User: What is the target, and where is its site?

Model: It is a DUF309 domain-containing protein from Thermoactinomycetaceae, possibly just one domain of it. The mostly helical site includes aromatic residues such as Y26 and W36, acidic E33, and basic K68 and K76.

User: Here is the target: MTEESRGYPDLYVQFLYYFNILRDYYECHEVLEELWLEEGRDPLWQGLLQIAVGLYHFRNENINGARKLLRVALNKLEPYPARCAGIHLGRLKQDARELLIRLEGFEEAPVRYQDLNIIVLEPELRQRVEALKQEKEGRDDAGR

And the starting 64-residue minibinder: GLSEEAQRALFFLMFNWGKLEKAAESGKLTPRQQELVERFINDLDKDFEDLFTDEEIEILREVV

Structure prediction before any mutation:
């Protein structure tokens, strides 16, 4: 069983599953909003939420929304260390900055939607995300 | 800062960006609504939480 549940909230595990595996940015937004409220409005959760909403808009070809959301997200995430909350936040910030540069030049050089990925560093966190994935796939395999 | 209710509304508005854009193009907004929606969409300098009061967010929420 998971003793690491005390170190990482279930909502955070769900966020990582929705972001990395399902690419369900609506659910990312829902779970991080609740986590943010539970965790004293820590800008970390808000910044991650805003990356997910930025990708939602990029995927739906709302380039202006994507630009604004990524910009404010990077501002919120700027003071957090490169390894934070069990993930490689530094790499996510770098990837988001590179995407934002491309979106700012979108009219001259349009780009197709591409996912961003969160590198999960903590083995216990990674295992919990995988367990959630298997739980969801097991229900689908049973034909429910 | 913003009340919990206003912050929840703000997250909703961030996700529903496209509806705000359509409303701004509709010609049916009051001048107050129009200015708030345009501020939401176009201000590049400030975080969303720094642009609005609770009352202004309530007005924006009603646009959507």
């Amino acid at each position: 069983m998971t003793e690491e549940s005390r170190g990482y909230p279930d909502l955070y595990v769900q966020f990582l599953y929705y972001f990395n595996i399902l690419r369900d940015y609506y659910e990312c937004h829902e779970v991080l909003e609740e986590l943010w409220l539970e965790e004293g409005r820590d800008p970390l959760w808000q910044g991650l939420l805003q990356i997910a909403v930025g990708l939602y808009h990029f995927r739906n070809e709302n380039i202006n929304g994507a630009r604004k959301l990524l910009r404010v997200a990077l501002n919120k995430l700027e003071p957090y260390p490169a390894r934070c909350a069990g993930i490689h936040l530094g790499r996510l910030k770098q990837d988001a900055r590179e995407l934002l540069i491309r979106l700012e030049g979108f009219e001259e050089a349009p780009v197709r939607y591409q996912d961003l990925n969160i590198i999960v560093l903590e083995p216990e966190l990674r295992q919990r995300v995988e367990a959630l994935k298997q739980e969801k796939e097991g229900r689908d395999d049973a034909g429910r | 800062g913003l009340s919990e209710e206003a912050q929840r509304a703000l997250f909703f508005l961030m996700f529903n960006w496209g509806k705000l854009e359509k409303a701004a193009e509709s010609g049916k907004l009051t001048p107050r609504q129009q200015e708030l929606v345009e501020r939401f969409i176009n201000d590049l300098d400030k975080d969303f939480e720094d642009l609005f009061t609770d009352e202004e967010i309530e007005i924006l929420r009603e646009v959507v």

How do they meet?

Model: The binder's first helix lays F11, M14, F15 and W17 against the site, while its loop from D43 to E49 approaches the target's lysines. All structures here are modeled, so every effect on binding is a prediction, not a measurement.

User: What happens with the binder replacements Q7E+F15S?

Model: Predicted affinity is far lower. Q7 originally rests against target W36, and F15 against target Y26, H29, V53 and Y56. The candidate has no reliable pose, but serine would probably leave that largely hydrophobic pocket unfilled.

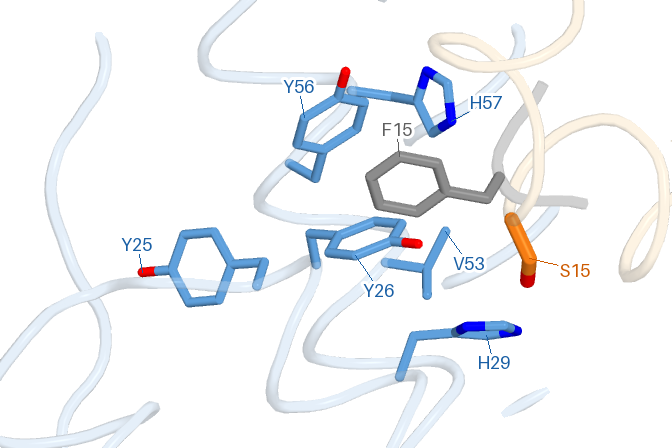
F15S near target Y26, H29, V53 and Y56, with the old side chain gray, the new one orange and target residues blue. Only one of the repeated predictions is pictured each time, with dashes for its possible hydrogen bonds; the description keeps to bonds found in a majority of the models.

User: And F15L+F48M?

Model: This candidate ranks lower. Leucine keeps the partners of F15, but methionine loses the hold F48 has on target K68, L69 and V72. The loop may need the rigid ring, though either replacement could contribute.

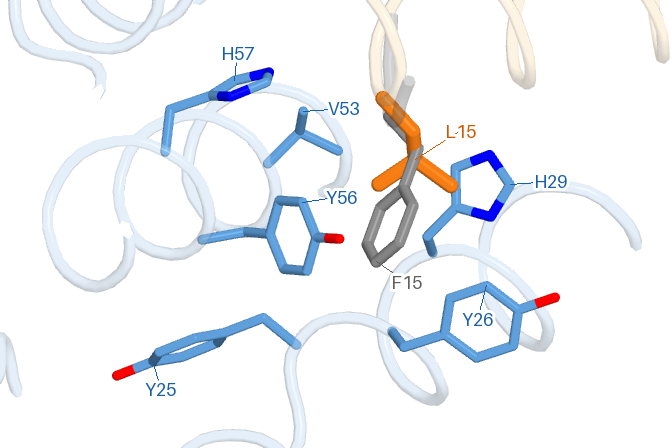
F15L beside target Y26, H29, V53 and Y56.

User: What about F15L+E49P?

Model: It is predicted to bind far worse, and its placement is uncertain. Proline cannot reproduce E49's hydrogen bond to target Q46 or salt bridge with target K76, and may distort the loop.

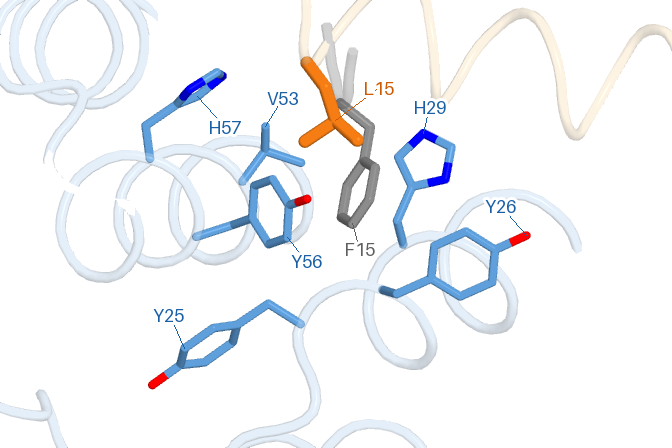
F15L with target H29, V53 and Y56.

User: How does R8N+F11R fare?

Model: The pair is predicted to weaken binding. N8 gives up R8's salt bridges with target E33 and E34. R11 pairs with target E30 and E33, but abandons F11's contacts with target W36, Q46 and L49. Charge pairing apparently fails to repay these losses.

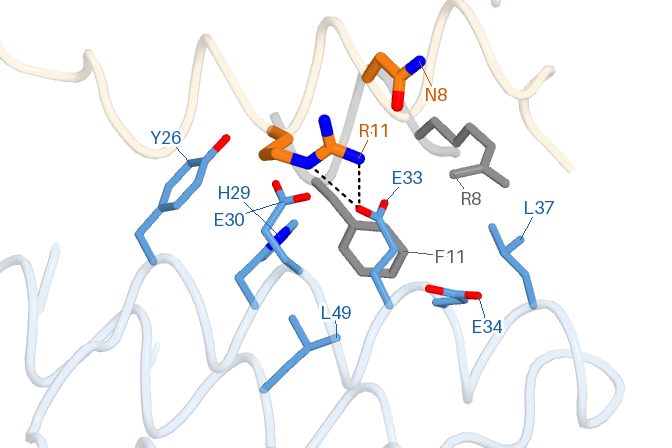
R8N+F11R near target H29, E30, E33, E34 and L49.

User: What does D43G+D47Y do?

Model: It ranks far lower. G43 loses a backbone hydrogen bond to target K68, and Y47 leans against target K76 where aspartate forms a salt bridge. Binder F48 also leaves target V72, suggesting a loosened loop.

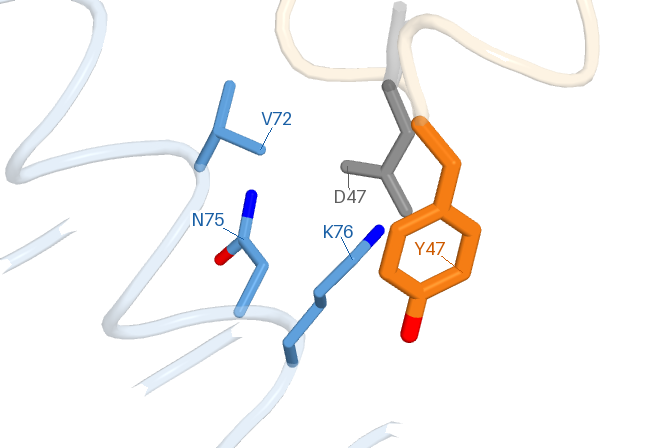
D47Y near target V72, N75 and K76.

User: And F15R+E21H?

Model: By the score it is far inferior, with no dependable pose. E21 only grazes target N62 and N64 to begin with, so a charge in F15's pocket is the likelier, unproven cause.

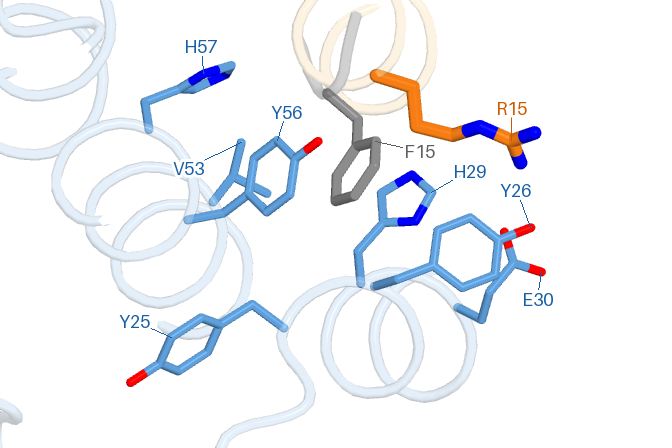
F15R laid onto the earlier design's pose, near target Y26, H29, V53 and Y56.

User: What comes of F12R+E49R?

Model: Predicted affinity is much lower. Position 12 stays peripheral, while R49 loses the bonds to target Q46 and K76. Binder D43 and K46 also lose their backbone hydrogen bonds to target K68. A positive charge plausibly suits this lysine-bearing surface poorly.

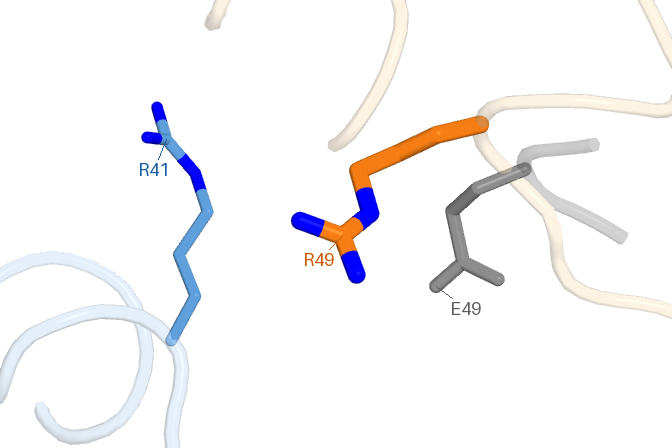
E49R near target R41, with the old binder laid onto the new pose.

User: How about D43Y+D47N?

Model: It is predicted to weaken binding greatly. Y43 retains the backbone hydrogen bond to target K68, but neutral N47 hardly reaches target K76. Losing that salt bridge may matter, as may binder F48 slipping off target V72.

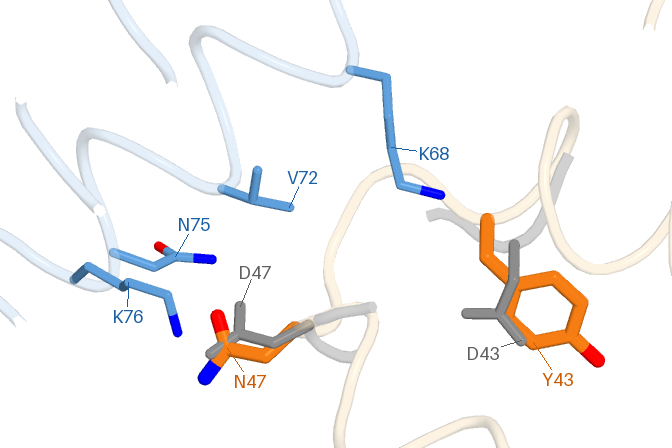
D43Y+D47N near target K68, V72, N75 and K76.

User: And F15Y+E49M?

Model: This ranks far lower. Y15 gains a backbone hydrogen bond with target H57 but loses target V53, perhaps because its hydroxyl shifts the ring. M49 rests against target W36 and Q46, forfeiting the K76 salt bridge.

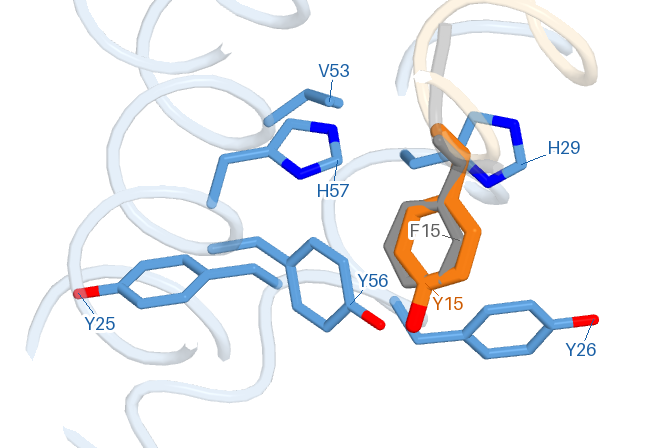
F15Y among target Y26, H29, V53, Y56 and H57.

User: What about E4K+F12A?

Model: It is predicted to bind much worse. K4 still touches target L37, and position 12 remains marginal, so these contacts explain little. Elsewhere, binder W17 and F48 lose target N64 and V72, respectively.

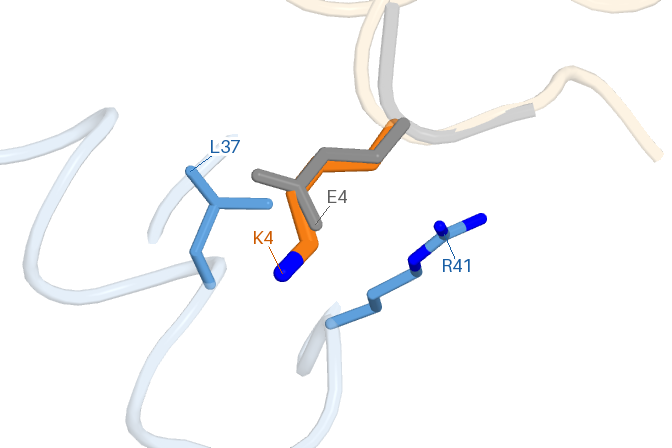
E4K near target L37 and R41.

User: Where does Q7R+F12L land?

Model: It is far inferior by the score. R7 keeps target W36 and adds a salt bridge with target E33, but sits near target R41, which may repel it. L12, like F12, scarcely meets the target.

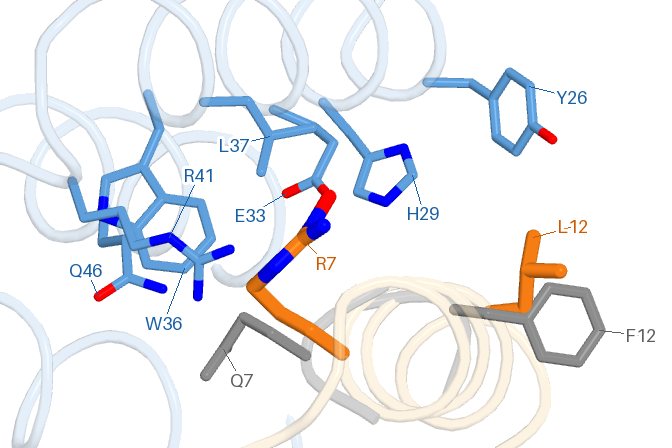
Q7R+F12L near target Y26, H29, E33, W36 and R41.

User: And F15I+D47R?

Model: Predicted affinity is lower. Isoleucine keeps the pocket contacts, whereas R47 turns the salt bridge with target K76 into a meeting of like charges, a plausible penalty.

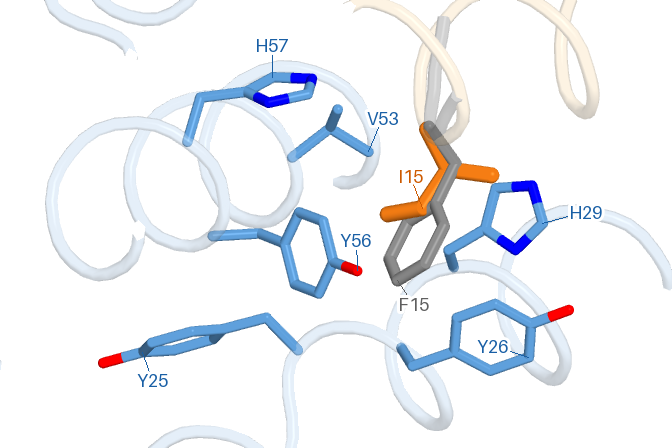
F15I beside target Y26, H29, V53 and Y56.

User: What happens with L2I+W17Y?

Model: It ranks higher and becomes the running best. I2 loses a backbone hydrogen bond to target R41. Y17 keeps target H57, N64, G65 and K68 but not L69. Binder E4 now reaches target W36 and binder E21 bonds to target N62, while binder E49 releases target Q46. A subtle repositioning may help, but neither replacement can be credited alone.

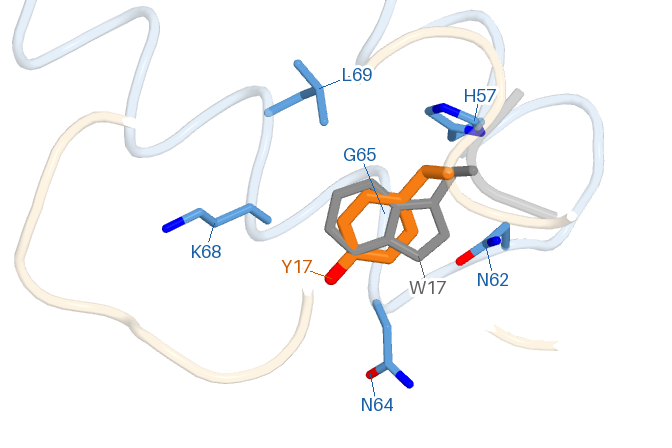
W17Y near target H57, N64, G65, K68 and L69.

User: From there, what does Y17T+E49S do?

Model: It is predicted to bind far worse than the running best. T17 hydrogen-bonds to target H57 and N62 but lacks the ring's broad contact, and S49 loses the salt bridge with target K76. Both losses could contribute.

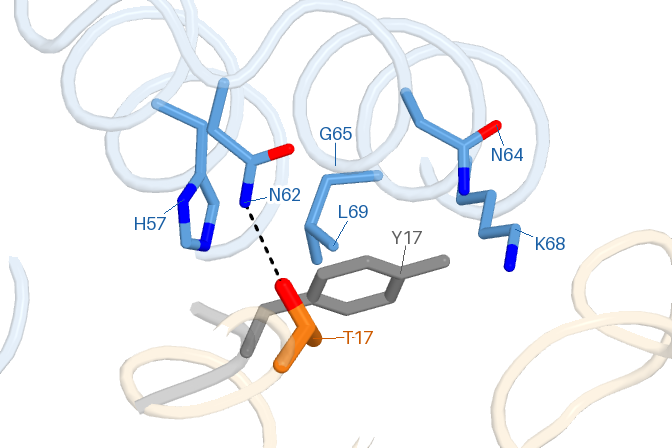
Y17T near target H57, N62, N64 and K68.

User: And M14E+Y17W?

Model: This is predicted to strengthen binding and becomes the running best, with I2 carried forward. E14 turns methionine's contact with target Q50 into a hydrogen bond while keeping target H57 and L69. The restored W17 regains target L69. Binder D43 adds a salt bridge with target K68, and binder D47 a hydrogen bond to target N75. Better polar pairing may explain the gain.

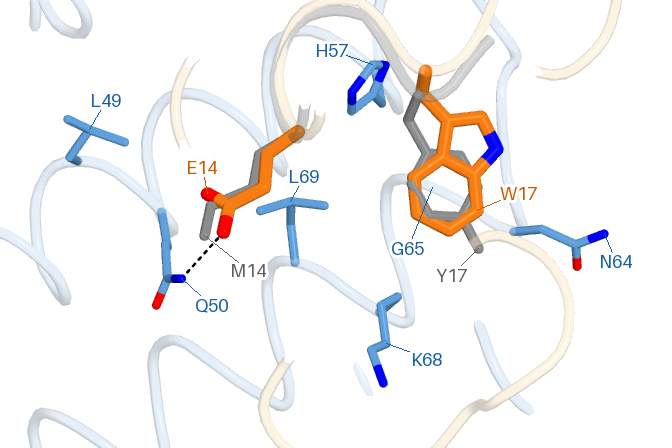
M14E+Y17W near target Q50, H57, N64, K68 and L69.

User: What about W17Q+D45F?

Model: It ranks lower than the running best. F45 settles against target R71 and makes a backbone hydrogen bond with target N75, where D45 only brushes them. Q17, however, merely skims the surface tryptophan covers, which probably outweighs that gain.

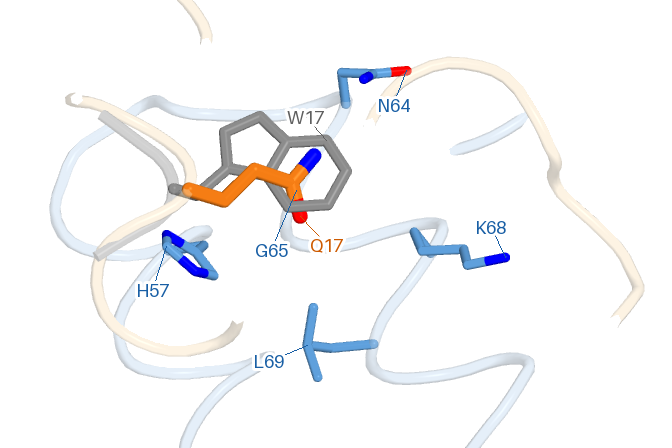
W17Q near target H57, N64, G65, K68 and L69.

User: Which design is best overall?

Model: The one carrying L2I+M14E, with W17 back in place. It ranks far higher than the start, and its predicted interface is confident.

Its sequence is: GISEEAQRALFFLEFNWGKLEKAAESGKLTPRQQELVERFINDLDKDFEDLFTDEEIEILREVV

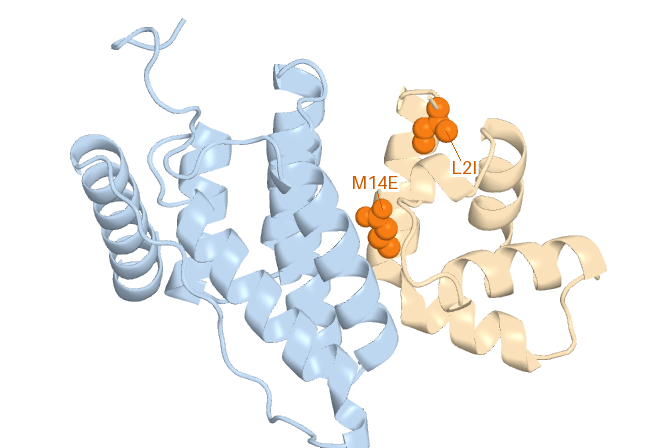
The final complex, with the target pale blue, the binder pale orange and side chains that differ from the start as orange spheres.

User: So what does this target want from a binder?

Model: On the binder's helix, the predictions favor phenylalanine at 11 against target W36 and L49, phenylalanine at 15 in the pocket of target Y26, H29, V53 and Y56, and tryptophan or tyrosine at 17 over target G65 and K68. Around these, they favor E14 bonding to target Q50, R8 pairing with target E33, and E4 pairing with target R41.

In the binder's loop, they favor F48 against target L69 and V72, with acidic residues at 43, 47 and 49 facing target K68 and K76.

Replacements all come in pairs, so individual effects remain inferences. Still, the predictions argue against trading those rings for smaller or charged side chains, removing the loop's acids, or placing positive charge near target R41 or K76.